The starting design is an antibody Fv against immunity protein Imm1 from Actinomycetes, and it sits on a surface made mostly of target loops. All structures and binding effects described here come from computation rather than experiment. Residues are numbered sequentially along each chain, not by an antibody scheme.

Target: MASIEDARRRTGYDVTEATVDDVLSALRAAEPPRPDAGVVWWLYAGRKPRTPYLVAGLRGTRGSLAWHENGEVFLPADGAGEEPADYFSLQGAHFPQPAGSEVSAEEVLLAVRELGESQTRPASVSWKPA

Starting design: VH: EVQLVQSGAEVKKPGESLKISCKGSGYNFTDYSIGWVRQMPGKGLEWMGIIFPGDSITRYSPSFQGQVTISADKSISTAYLQWSSLKASDTAMYYCARTHLGDNSLDLWGRGTLVTVSS VL: QSVLTQPPSVSGAPGQRVTISCTGSSSNIGRYTVVHWYQQLPGTAPKLLIYGNKYRPSGVPDRFSGSKSGTSASLAITGLQAEDEADYYCQSSQGISFYPSVFGTGTKVTVL

Here is the predicted structure of the unmutated complex.
Amino acid sequence: MASIEDARRRTGYDVTEATVDDVLSALRAAEPPRPDAGVVWWLYAGRKPRTPYLVAGLRGTRGSLAWHENGEVFLPADGAGEEPADYFSLQGAHFPQPAGSEVSAEEVLLAVRELGESQTRPASVSWKPA
Amino acid sequence: EVQLVQSGAEVKKPGESLKISCKGSGYNFTDYSIGWVRQMPGKGLEWMGIIFPGDSITRYSPSFQGQVTISADKSISTAYLQWSSLKASDTAMYYCARTHLGDNSLDLWGRGTLVTVSS
Amino acid sequence: QSVLTQPPSVSGAPGQRVTISCTGSSSNIGRYTVVHWYQQLPGTAPKLLIYGNKYRPSGVPDRFSGSKSGTSASLAITGLQAEDEADYYCQSSQGISFYPSVFGTGTKVTVL
């Protein structure tokens, strides 16, 4: 939905080569508000409207990835999970991440670094339509 | 205090028009969406549709598409549900509820507007 | 035209445990959905009781719990109290999309 994505962009984070180390530090430091849940962020490589974005979450040794572009959602081709996994924003709102979205925490952090450095969809991930 | 305040009860005749309101207060109205829920006398809850007040995008349940109009005026933090021509079968309690953007839970409900349509 | 089926009623004595089932199909409870629960006390608006299958909003006692498995969800009430006499509704919702939602048929809990 255009309005929902616009609201999320206002609270999301711009990731550049200059900021990516700080973003990664913040992701690692965040504590989930619930046991066994993750924390999720909206990460952008640009300020223009309708810029594609990465939804990235960390949940212990796992994490989640979804790439959003032109109203379409892409998940890791080898992503795990039979059901939605529980993630919360820093503000404490519940954002369950899709079945098939989970990869290792290391893969999430690598994808976030790539977004900051390349400003494009992370190439370390094989993507498939959701 | 965070609340949704709905307009008062209505008694109408078949064929009349009606617009009822739901005003949000105590929170940033455009950070959430507003859903409408019907409850016919003695029956369960039925989801009617949702509006995103920031851009007025609406979605309707198939059962209600074309039967009602959902709208909002974000400048006064108010959502609306309206009929162009009421039927006796529209007699029901109508709730508005605030929808979380993340999981679509209805975390805040109005007290309801009772609409009675009788000849 | 999704249907979430709940038993029309359940009953228990004070202090007992009751459970309420919410049964769907793979198209409405499963891979892409989470389930929420609402309590409607007599003569009042519904209120959110459980969200995201199992989480309680602030103010909801921990004797209310929820779970989801396969195409079913369940609400449990332990330590049943007189004020728990109400109608309870499940609702399925998609995690990425904000449409469409569907409510269960509703369950009246009676405290004996």

Heavy-chain D103 hydrogen-bonds to target H94, against which light-chain Y51 and Y55 also pack. Light-chain R31, K68 and K54 form salt bridges with target E82, E83 and D86, respectively. Heavy-chain F52 and L101 and light-chain F98 gather around target I4. Each variant is compared with the best design so far, called the parent sequence.

The first variant combines heavy-chain D103→E with light-chain F98→R. The aspartate bonds backbone to backbone with target H94 and lies against P96, while the phenylalanine touches target I4. Predicted affinity falls sharply, and no reliable pose emerges. A longer acid may disturb the bonding, or arginine may suit a nonpolar contact poorly.

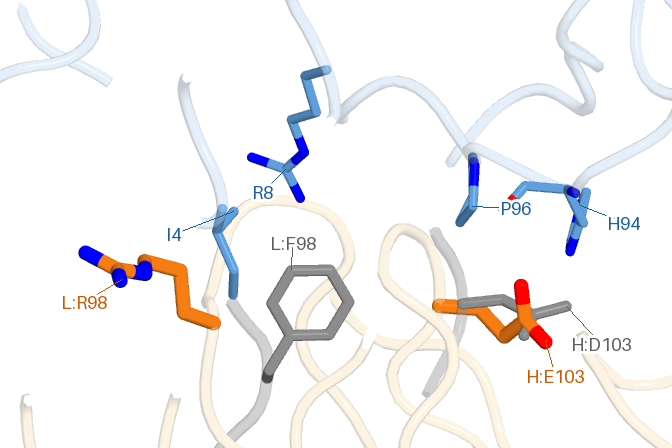
Heavy-chain D103→E and light-chain F98→R, with old side chains gray, new ones orange, and target I4, R8, H94 and P96 blue. In every panel, a dashed line is a polar contact in that particular model; the text follows the consensus of the predictions, so the two can differ.

Heavy-chain T30→Y and light-chain Y32→W enlarge residues that only graze target R10 and P84, respectively. The modelled interface deteriorates badly, leaving the binder's placement uncertain. Such faint original contacts do not explain the loss.

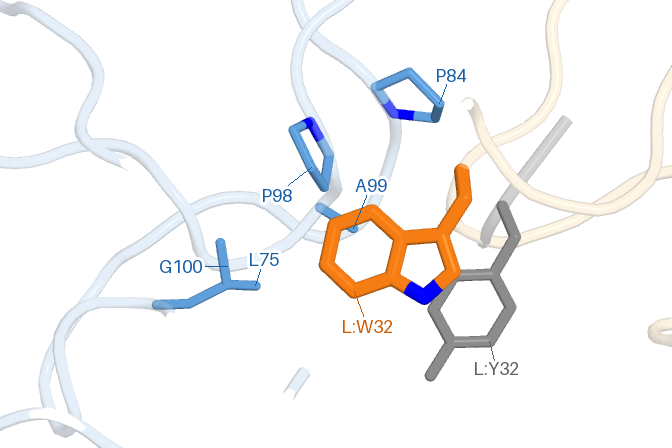
Light-chain Y32→W near target L75, P84, P98 and A99.

Light-chain R31→I replaces the partner of target E82 and A99, while light-chain Y55→M replaces a ring lying against target R34, D86, F88 and H94. Predicted binding is greatly reduced, with no dependable pose. A likely cost is that isoleucine cannot form the salt bridge, and methionine lacks the ring and its hydrogen bond to target D86.

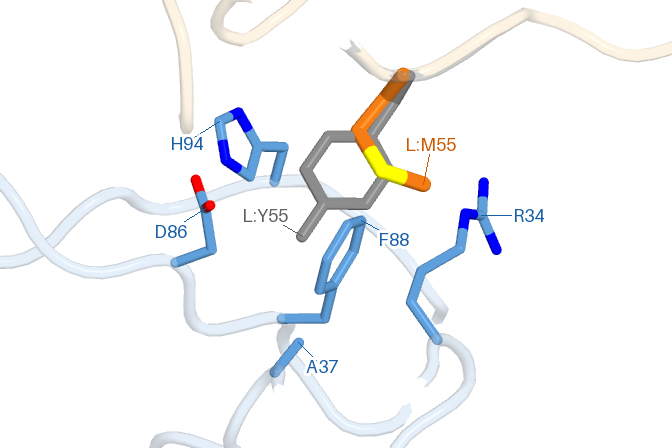
Light-chain Y55→M among target R34, D86, F88 and H94.

Next come heavy-chain L101→E and light-chain G95→V. The leucine touches target I4 and makes a backbone hydrogen bond to R8, while the glycine hardly reaches target P96. Predicted affinity rises, and both swaps enter the parent sequence. The glutamate keeps the backbone bond and meets target F95, and the valine rests against target P84, P96, Q97 and P98. Filling space on this proline-rich surface plausibly helps, although neither swap is tested alone.

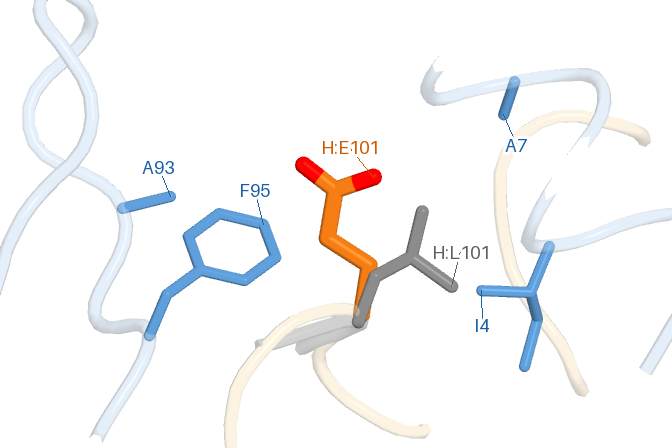
Heavy-chain L101→E near target I4, A7, A93 and F95.

Heavy-chain G102→Y alters a glycine that skims target R8 and H94 through P96. It is paired with light-chain Y51→L, at a framework tyrosine that hydrogen-bonds to target R34 and touches H94. There is a large fall in predicted affinity, and the complex cannot be placed with confidence. The heavy-chain loop may have no room for a ring, and leucine cannot supply the lost hydroxyl.

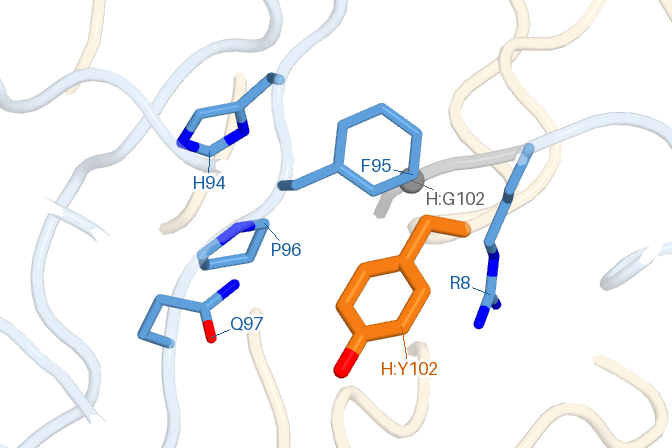
Heavy-chain G102→Y beside target R8, H94, F95 and P96.

Heavy-chain H100→G and E101→Q change neighbours, the first touching target A93 and H94 and the second target R8 and F95. Predicted binding is essentially unchanged, so the parent sequence stays. The glycine makes little contact, but the glutamine and heavy-chain G102 both gain hydrogen bonds to the backbone of target H94. These may offset the losses, which include a salt bridge from heavy-chain D31 to target R10.

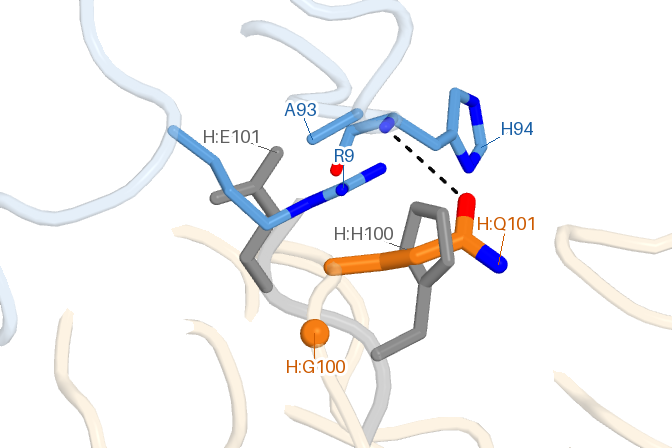
Heavy-chain H100→G and E101→Q with target R9, A93 and H94.

Another variant joins heavy-chain E101→D, shortening the acid beside target R8 and F95, with heavy-chain G102→Y, at the glycine bordering target H94 through P96. The modelled interface deteriorates severely, and no clear pose results. Both variants carrying this tyrosine fare alike, which suggests crowding, though each includes a second swap.

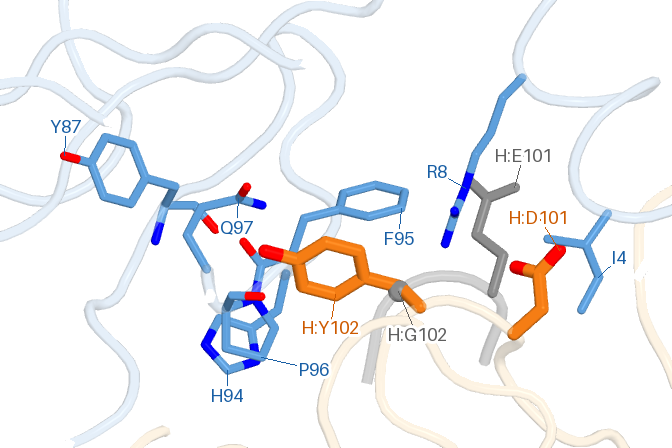
Heavy-chain E101→D and G102→Y near target I4, R8, H94 and F95.

Light-chain R31→Y and Y32→R exchange two adjacent side chains. In the parent sequence, the arginine lies against target A99 and the tyrosine grazes target P84. Predicted binding is much reduced, without a trustworthy pose. Charge and ring do not appear interchangeable, perhaps because the arginine is moved away from target E82, its partner in the starting design.

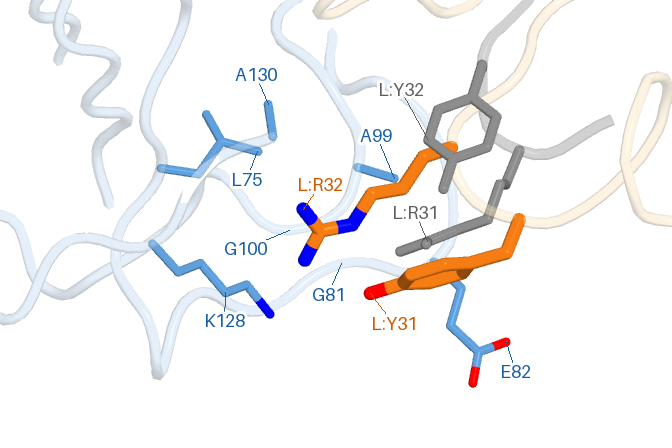
Light-chain R31→Y and Y32→R near target L75, E82, A99 and A130.

Heavy-chain I57→Y and E101→F introduce two rings. The isoleucine brushes target M1 and A2, and the glutamate contacts target R8 and F95. Predicted affinity holds about level, and neither swap is kept. The tyrosine finds no lasting partner, while the phenylalanine settles against target I4 and A7, apparently trading one set of contacts for a comparable one.

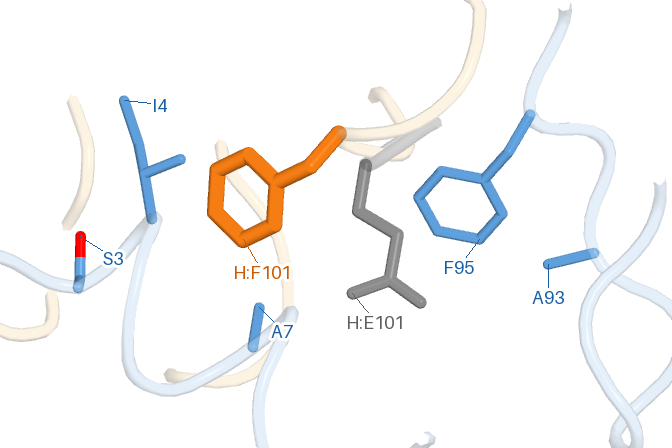
Heavy-chain E101→F near target I4, A7, A93 and F95.

Heavy-chain H100→E replaces the histidine against target A93 and H94, and light-chain I96→F enlarges a residue touching target V73 and P98. The modelled interface improves, and both swaps are carried forward. The new glutamate forms a salt bridge with target R9, and the phenylalanine additionally reaches target A130. Heavy-chain E101 loses its backbone bond to target R8 but replaces heavy-chain D31 as the partner of target R10. Charge matching and broader packing may both contribute.

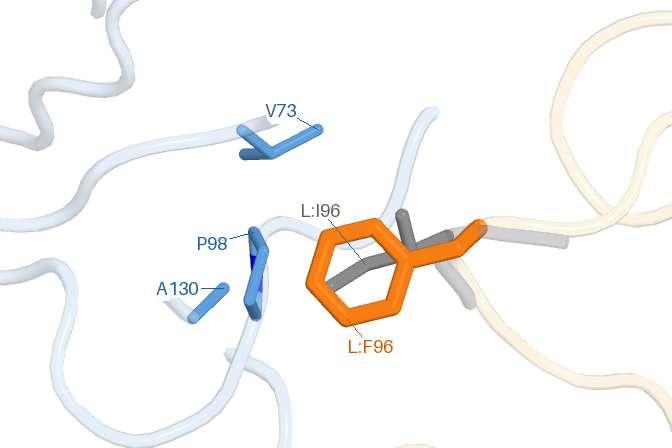
Light-chain I96→F with target V73, P98 and A130.

Heavy-chain S105→V changes a serine with no stable target contact, while light-chain F98→S removes the ring on target I4. Predicted affinity falls steeply, and the pose becomes uncertain. Both variants lacking this phenylalanine do poorly, hinting that it supports the interface, although neither isolates it.

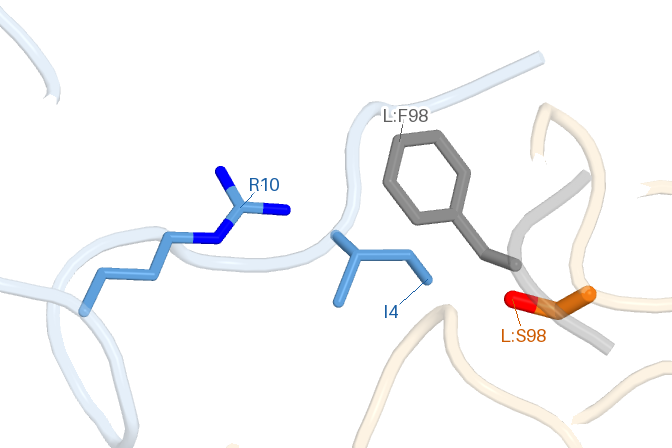
Light-chain F98→S near target I4 and R10.

Light-chain K54→S removes salt bridges to target D36 and D86, and light-chain S97→G alters a residue with no persistent partner. Predicted binding is improved, making this the parent sequence. Neither new residue holds a target contact, so the contacts do not explain the gain.

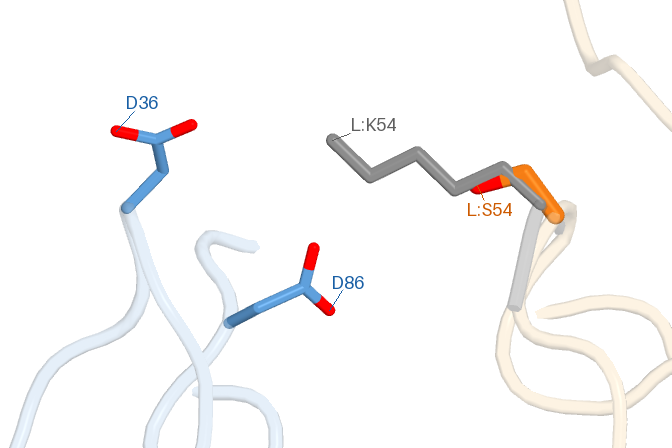
Light-chain K54→S with target D36 and D86.

Light-chain G30→K adds a charge where glycine just reaches target E83, and light-chain V34→I enlarges a residue seated on target P84 and P96. The modelled interface deteriorates markedly, with no convincing pose. The proline contact may be too snug for isoleucine, or the loop may depend on glycine's flexibility.

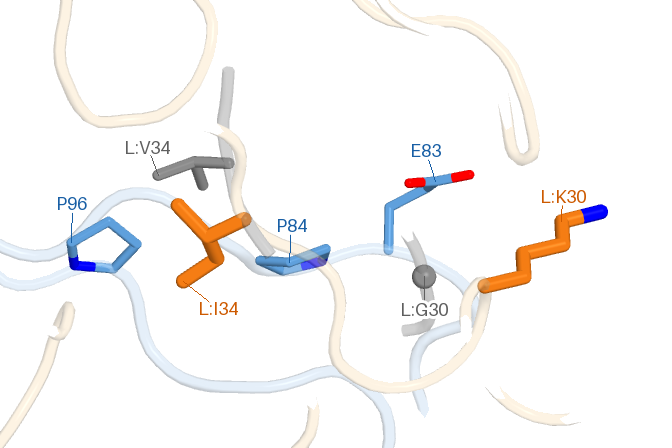
Light-chain G30→K and V34→I beside target E83, P84 and P96.

Heavy-chain E101→D shortens an acid that by now pairs with target R8 and R10, and light-chain F96→I removes the ring on target V73, P98 and A130. Predicted affinity falls a long way. The pose shifts: the aspartate keeps only the salt bridge to target R10, and the isoleucine meets target Y13 instead. Since earlier parent sequences tolerate this isoleucine, the acid's shorter reach is a plausible contributor.

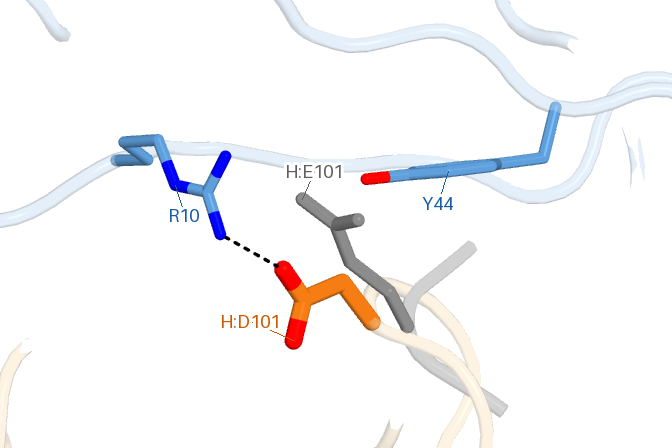
Heavy-chain E101→D with target R10 and Y44.

The best design overall carries heavy-chain H100→E and L101→E with light-chain K54→S, G95→V, I96→F and S97→G. Its predicted binding is greatly improved over the start, and its interface is modelled with confidence.

Final design: VH: EVQLVQSGAEVKKPGESLKISCKGSGYNFTDYSIGWVRQMPGKGLEWMGIIFPGDSITRYSPSFQGQVTISADKSISTAYLQWSSLKASDTAMYYCARTEEGDNSLDLWGRGTLVTVSS VL: QSVLTQPPSVSGAPGQRVTISCTGSSSNIGRYTVVHWYQQLPGTAPKLLIYGNSYRPSGVPDRFSGSKSGTSASLAITGLQAEDEADYYCQSSQVFGFYPSVFGTGTKVTVL

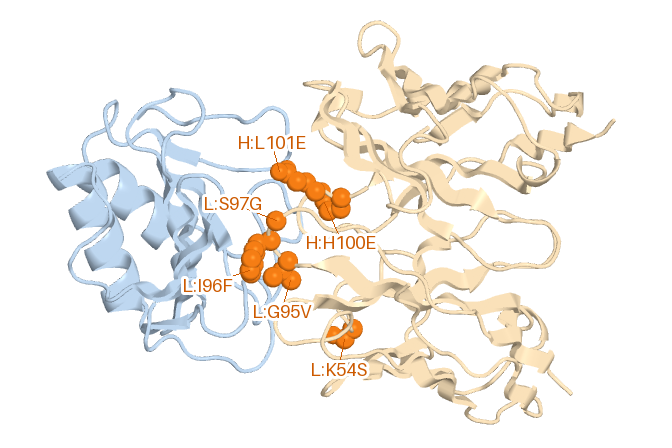
The final complex, with the target pale blue, the binder pale orange and side chains that differ from the start as orange spheres.

Against Imm1, the predictions favor glutamates at heavy-chain 100 and 101, facing target R8, R9 and R10. They favor nonpolar packing around target P84, P96 and P98, supplied by light-chain V34, V95 and F96. Target H94 is held by heavy-chain D103 and light-chain Y51 and Y55, while light-chain R31 and K68 match target E82 and E83. The salt bridges of light-chain K54 appear dispensable.

Because the swaps come in pairs, cautions about single positions are tentative. The predictions argue against bulk at heavy-chain G102 or light-chain G30 and V34, against changing the length of the acids at heavy-chain 101 and 103, and against removing light-chain R31 or the rings of light-chain Y51, Y55 and F98.